The chemical problem at this site on superoxide reductase is that exposed aromatic and aliphatic side chains lie among charged residues and open loop backbone. A binder has to cover the greasy parts without burying polar groups unpaired. All structures and binding effects described here were computed, and none was measured.

Target sequence: MDAFGEIFQTADWKTEKHVPVIDCDDKVKSGEIFQVKTTVGKEIAHPNTTEHHIRWISLYFRPEGAKFPFEIGRFEFNAHGESVDGPNKGPIYTNHSVTTSMKINQPGTIYATSFCNIHGLWKSEKAIGIM

Starting minibinder, 80 residues: GYKPSSREAKLLAFLRSNPNYDRYMKSPALRKKLVEDFMAEDILQVMSTPEFQAMSEKEQEKTLKGIEKEYADILKRLNR

The two are predicted to dock like this:
Amino acid sequence: MDAFGEIFQTADWKTEKHVPVIDCDDKVKSGEIFQVKTTVGKEIAHPNTTEHHIRWISLYFRPEGAKFPFEIGRFEFNAHGESVDGPNKGPIYTNHSVTTSMKINQPGTIYATSFCNIHGLWKSEKAIGIM
Amino acid sequence: GYKPSSREAKLLAFLRSNPNYDRYMKSPALRKKLVEDFMAEDILQVMSTPEFQAMSEKEQEKTLKGIEKEYADILKRLNR
């Protein structure tokens, strides 16, 4: 078992509620730009308040057969109604969904993490092929 | 004087700005889990860098153990 796979196995304690949903085609054309949408709260709504929200979603791509992934990006959700006048008095709430565009030249797996400010780290993955 | 690392500074900022700060400070179990979750994401990010991937297996192991030790020390300071 490689070190990356060991981390994802040790995260089985976090595979339920708050799991980020990775939406993209199952197969894409090599070198052609495609979109990946990653959402917390897609099926069951997640709270989105100053007190209870998602801090970030991180994305990685591990080519098939590769020992290590590549980092795609980390998307911070930094606004959840914060205000000097108290919680939930602010003008903006970041929705806990992010759409990214990318291209790949090998099949592999997209990995996502999400971090809830109360319930911690959650992880998911989706295989993606080349057509 | 002691200066926290970038990792400790980020974790402390998260705690200080968290409306659930008191819950974390009253629960050693929640603090331990917070540290473990921050460590897991940091290790994932480090493993994804070209610099880490270019290391020998021994250097990779030393790097990961160093991160684990850093977070163990952070947890010890949080528990004081």

The first mutant was F14K/F52W. Binder F14, in helix 1, lay against target R55, F115 and N117, and binder F52, in helix 4, against target F68. The pair was expected to lower affinity sharply. No reliable pose emerged, perhaps because lysine replaced a ring on an aromatic surface, or because tryptophan was too bulky.

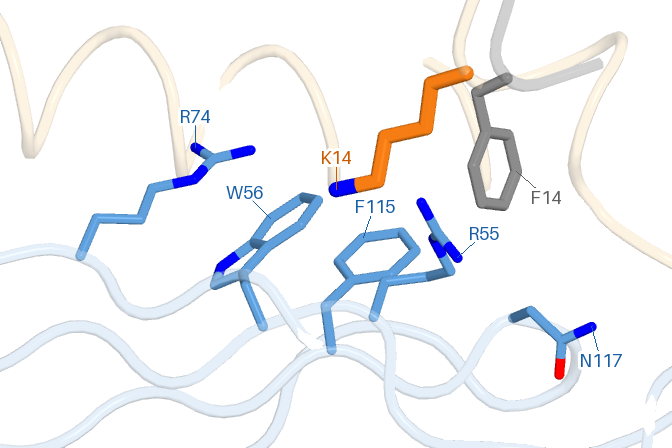
F14K overlaid on the earlier pose, with the old side chain gray, the new one orange, and target residues including R55, F115 and N117 blue. Only one of the repeated predictions is pictured each time, with dashes for its possible hydrogen bonds; the text goes by what most predictions agree on, which may be fewer bonds.

L44I/Q53E changed a helix 3 leucine nestled among target F4, I7, F8 and Y60, and a helix 4 glutamine that touched target F68 and hydrogen-bonded to the P69 backbone. This mutant was predicted to be far less able to bind. It could not be placed with confidence. Isoleucine's branch near the backbone or glutamate's charge could have been responsible.

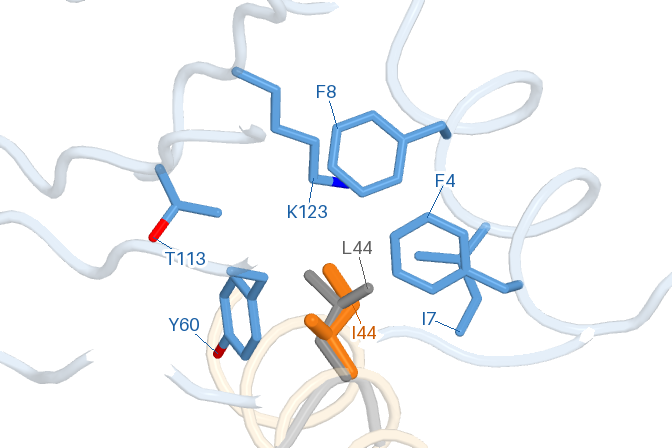
L44I on the earlier pose, among target F4, I7, F8 and Y60.

Y24R/L44K/E57K altered the same leucine, a helix 2 tyrosine bonded to the target's N117 backbone, and a helix 5 glutamate paired with target K67. With these swaps, the modelled binder bound much more loosely and had no dependable pose. A charge in the hydrophobic patch and a reversed salt bridge were both plausible causes.

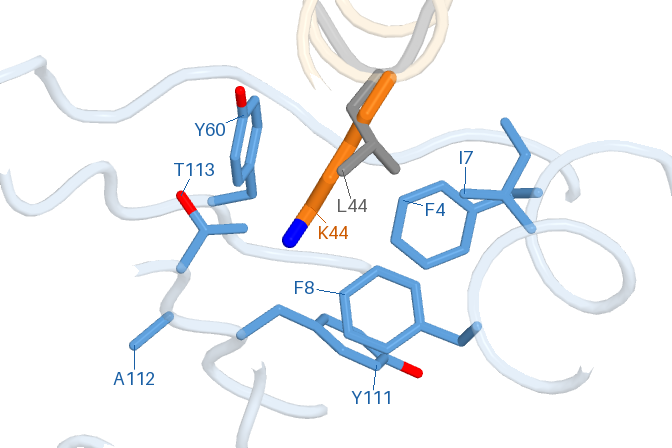
L44K on the earlier pose, with target F4, I7, F8 and Y60.

In S6P/E41D/Q45R, the helix 1 serine had no steady contact. In helix 3, binder E41 hydrogen-bonded to target W56, S58, Y60 and T113, while binder Q45 grazed target Y60 and E71. After these swaps the binder was predicted to bind tighter, and it became the running best. D41 gave up those hydrogen bonds but stayed against target W56 and formed a salt bridge with target R74, while R45 formed one with target E71. The complementary charges probably outweighed having binder R45 and K10 near target R74, though no swap was tested alone.

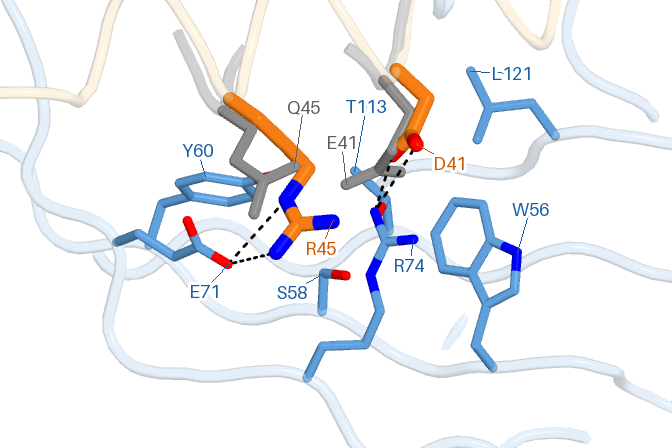
E41D and Q45R with target W56, Y60, E71 and R74.

On that background, D37G/D41N/L44V changed helix 3, where D37 touched target F115 and bonded to the L121 backbone, D41 paired with target R74, and L44 met target F4, F8 and Y60. The swaps were expected to reduce affinity greatly. V44 kept its neighbours, but G37 hardly reached the target and N41 lost the salt bridge. Glycine may also have loosened the helix.

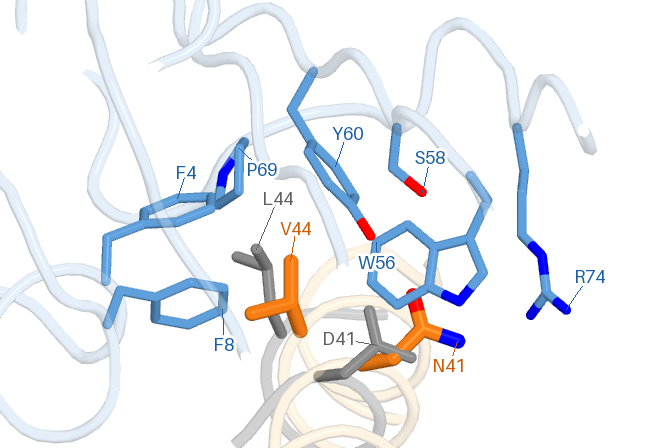
L44V and D41N with target F4, F8, W56, Y60 and R74.

N20Y/R45L/S48G replaced a loop asparagine that bonded to the target's E51 backbone and touched I118, the arginine paired with target E71, and a helix 3 serine against target Y60, P69, F70 and E71. The prediction left this binder much less able to bind. Without a credible pose, the loss of polar anchors in separate regions was only a possible explanation.

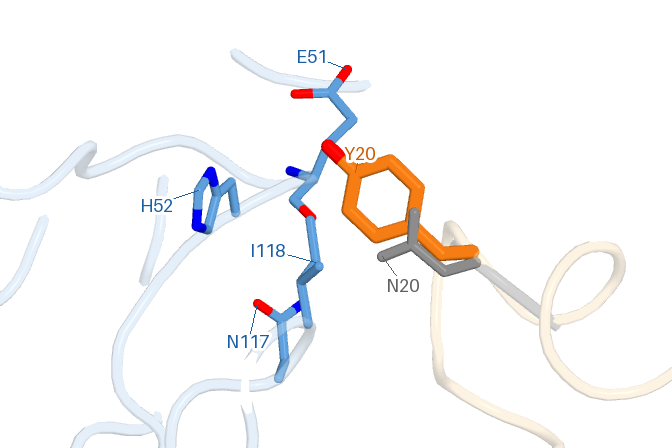
N20Y on the earlier pose, near target E51, N117 and I118.

F38R/F52V removed the binder's rings resting on target F115, from helix 3, and on target F68, from helix 4. Once they were swapped, the modelled binder bound more loosely. R38 lay on target W56 instead, and V52 made no lasting contact, suggesting that ring-to-ring packing was worth keeping.

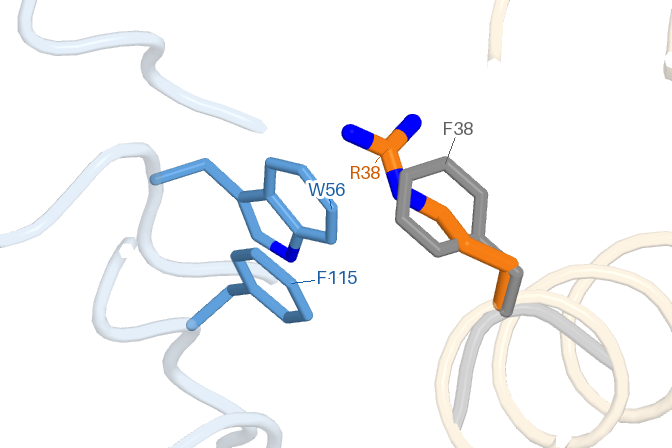
F38R with target W56 and F115.

N20H/E36Y/R45A again changed the binder's partners for target E51 and E71, along with a helix 3 glutamate that had no steady contact. Afterwards, predicted binding was far looser, with no trustworthy pose. Alanine could not have kept the salt bridge, although its share of the damage was unclear.

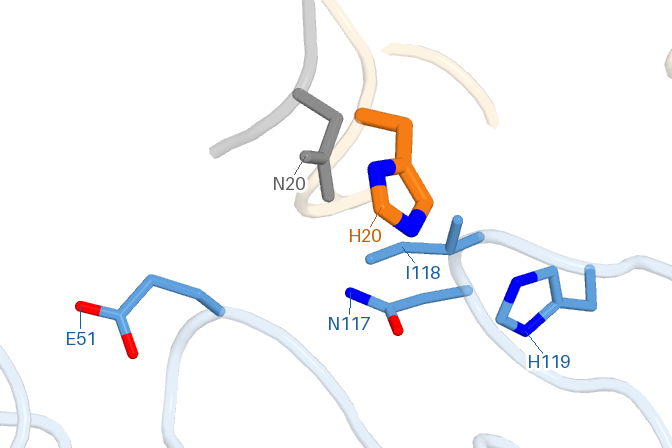
N20H on the earlier pose, near target E51, I118 and H119.

D41I/R45K changed the binder residues bridging to target R74 and E71, respectively. This was expected to lower affinity. K45 still paired with target E71, and I41 spread over target W56, F115 and L121. The extra hydrophobic contact apparently did not repay the lost bridge to target R74, or lysine was a poorer fit than arginine.

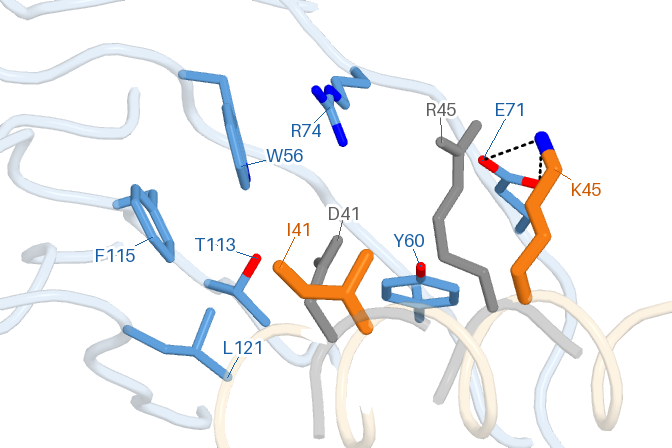
D41I and R45K with target W56, E71, R74, F115 and L121.

E36L/R45E swapped the binder's free glutamate and the arginine facing target E71. The mutant was computed to be far less able to bind, and its placement was uncertain. An acid facing another acid would probably have turned attraction into repulsion.

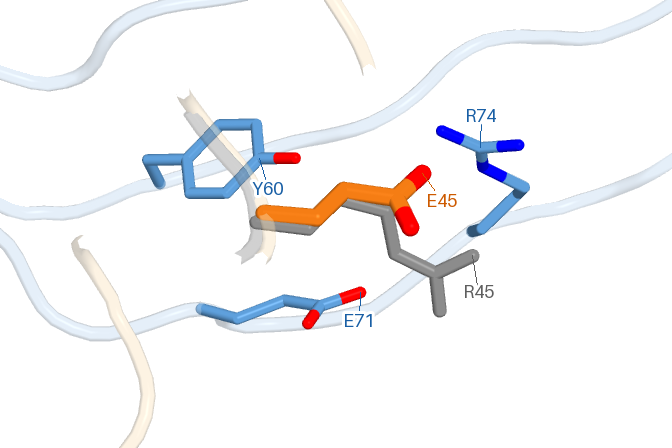
R45E on the earlier pose, with target Y60, E71 and R74.

Y24V/L44I changed the tyrosine bonded to the target's N117 backbone and the leucine on target F4, F8 and Y60. With both adopted, the modelled binder held on more loosely. V24 lost touch with the target, and binder F14 shifted off target R55 and N117. I44 additionally reached target A3 and P69, so having more neighbours need not mean a better fit.

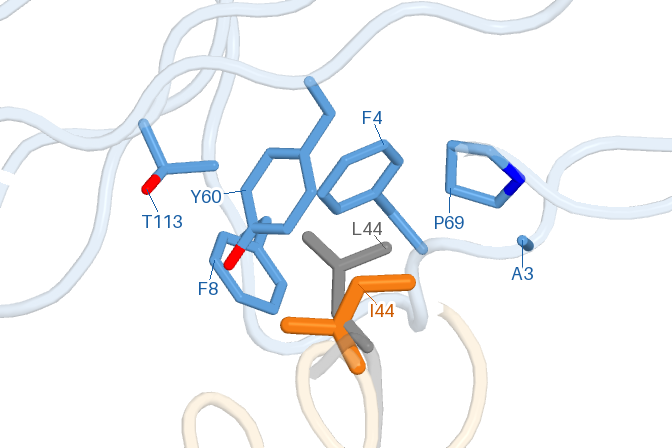
L44I with target A3, F4, F8, Y60 and P69.

Y24I/K33G/E36L involved the same tyrosine, a lysine hydrogen-bonded to the target's H119 backbone, and the free glutamate. After these swaps, much looser binding was predicted, and no convincing pose was found. Losing backbone hydrogen bonds while adding a flexible glycine may have unsettled this edge of the interface.

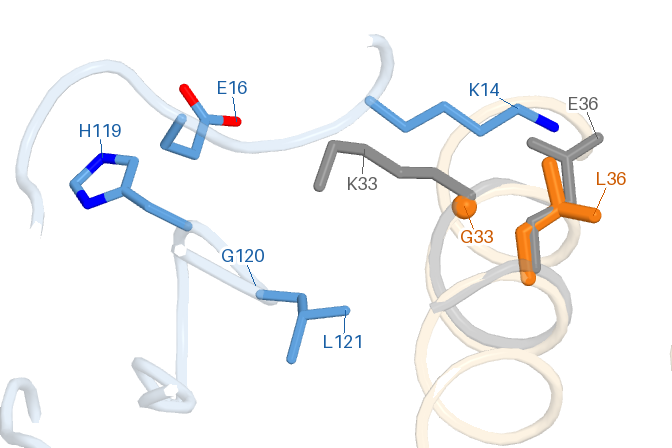
K33G and E36L on the earlier pose, near target H119, G120 and L121.

K33N/S48F/F52V changed that lysine, the serine against target Y60 and P69 through E71, and the ring on target F68. The combination was expected to cut affinity severely. There was no reliable pose to inspect, but phenylalanine may well have overfilled the serine's space.

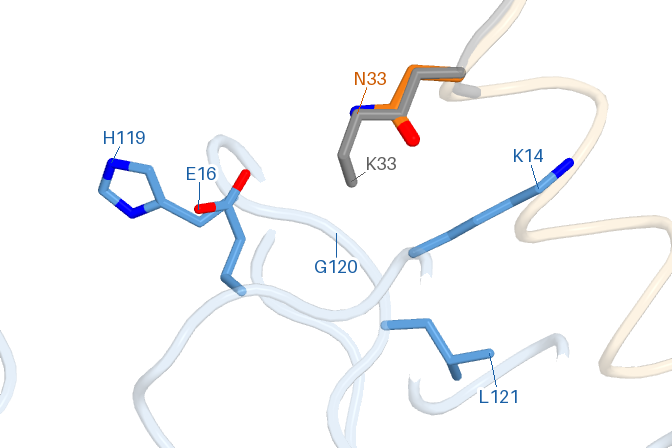
K33N on the earlier pose, near target K14, E16 and H119.

N18G/R23G/S48E replaced a loop asparagine bonded to the target's N117 backbone, a helix 2 arginine brushing target I118, and the same serine. This mutant was predicted to be much less able to bind, with no settled placement. Glutamate beside target E71 could have been both crowded and repelled, and the glycines may have softened the fold.

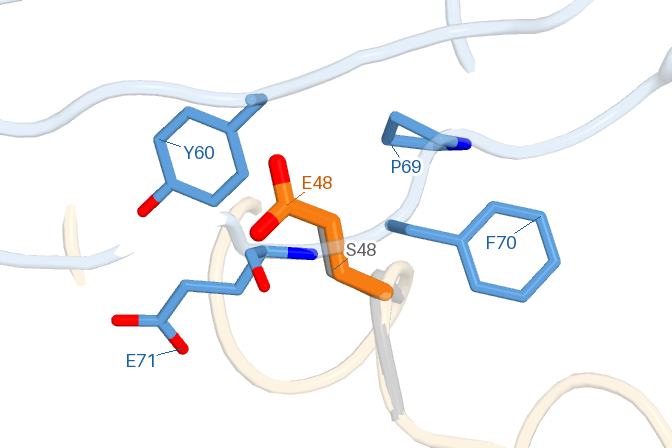
S48E on the earlier pose, with target Y60, P69, F70 and E71.

D37N/P50V changed the aspartate that lay on target F115 and L121 and bonded to the latter's backbone, plus a helix 4 proline with no steady contact. With these adopted, the modelled binder bound more tightly and became the running best. N37 kept the packing without the hydrogen bond, V50 grazed target F70, and binder A40 settled onto target I7 and F8. Other contacts slipped, including binder N18's bond to target N117, so the contacts did not clearly explain the gain.

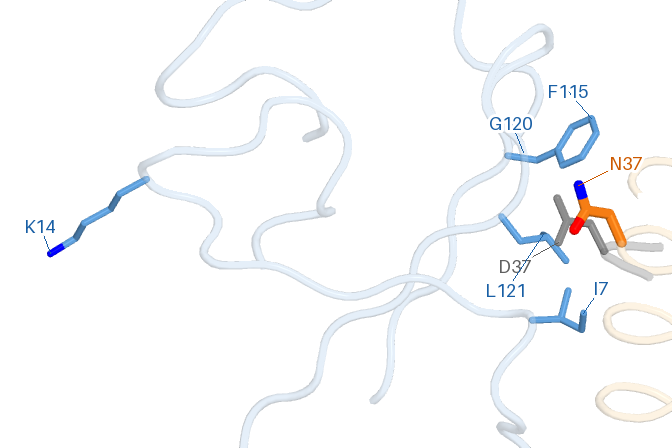
D37N with target F115, G120 and L121.

From there, N20Q/L64M/Y71Q altered the asparagine at target E51 and I118, a helix 5 leucine on target M1, and a helix 5 tyrosine without steady contact. Afterwards the binder was predicted to bind about as before, and the swaps were not kept. Q20 and M64 preserved their contacts, probably because their chemistry changed little.

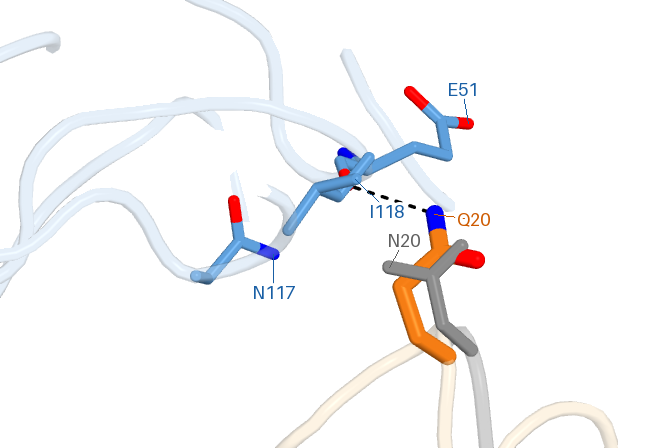
N20Q with target E51, N117 and I118.

K10R/Y24I/L64M changed a helix 1 lysine near target R74, the tyrosine bonded to target N117, and the leucine on target M1. The swaps were expected to leave affinity about intact, so the running best stood. R10 remained near a like charge, I24 and M64 made no steady contact, and binder N37 gained a bond to the target's L121 backbone. The tyrosine's hydrogen bond thus seemed dispensable, at least here.

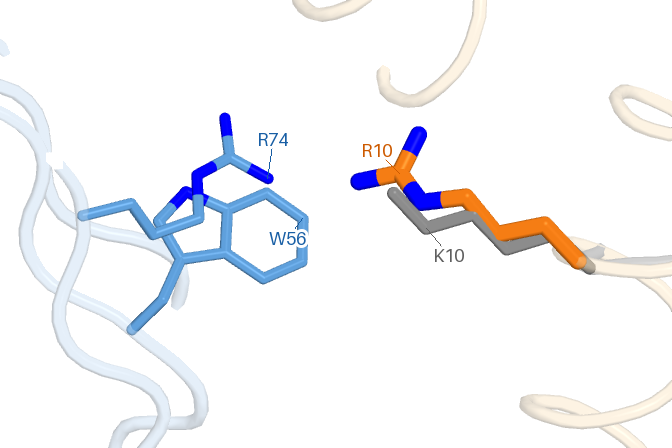
K10R with target W56 and R74.

E36D/I43M changed helix 3, where E36 now rested on target I7 and I43 no longer made steady contact. The mutant was predicted to be about as able to bind and was not carried forward. D36 only skimmed target I7 and M43 stayed unengaged, suggesting that both positions were peripheral.

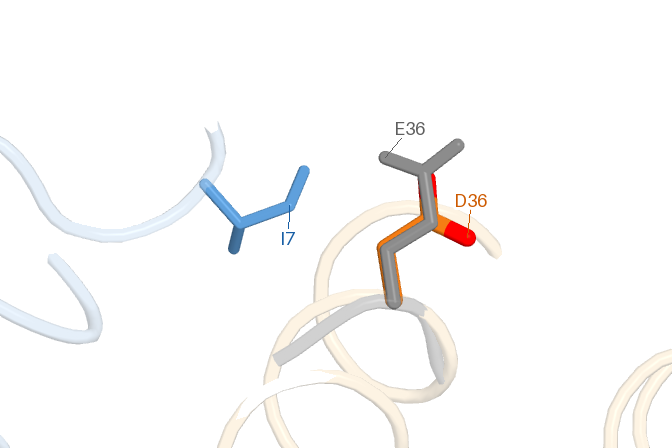
E36D with target I7.

The best design overall carried S6P/D37N/E41D/Q45R/P50V and was predicted to bind better than the start: GYKPSPREAKLLAFLRSNPNYDRYMKSPALRKKLVENFMADDILRVMSTVEFQAMSEKEQEKTLKGIEKEYADILKRLNR

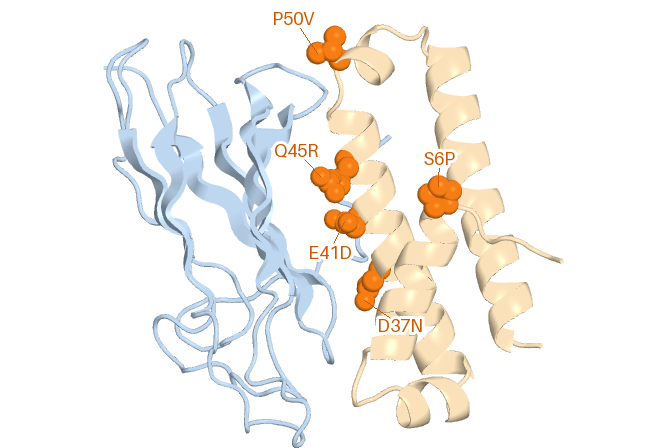
The whole final complex, with the target pale blue, the binder pale orange, and side chains that differ from the start as orange spheres.

For this target, the predictions favored a hydrophobic centre with matched charges beside it, carried mainly by binder helix 3. That meant leucine at 44 on target F4, F8 and Y60, phenylalanines at 14 and 38 on target F115, and another at 52 on target F68. Aspartate at binder 41 and arginine at 45 complemented target R74 and E71. The favored design also had a small serine at 48, asparagine at 37 together with valine at 50, and an amide at 20 reaching the target's E51 backbone.

Binder positions 10, 24, 36, 43, 64 and 71 tolerated some change. The predictions disfavored mutants with a beta-branched or charged residue at 44, replacements for the interface phenylalanines, loss of the charges at 41 or 45, bulk or acid at 48, or glycine at contact positions. Because every mutant combined swaps, these preferences were inferred from patterns and never isolated.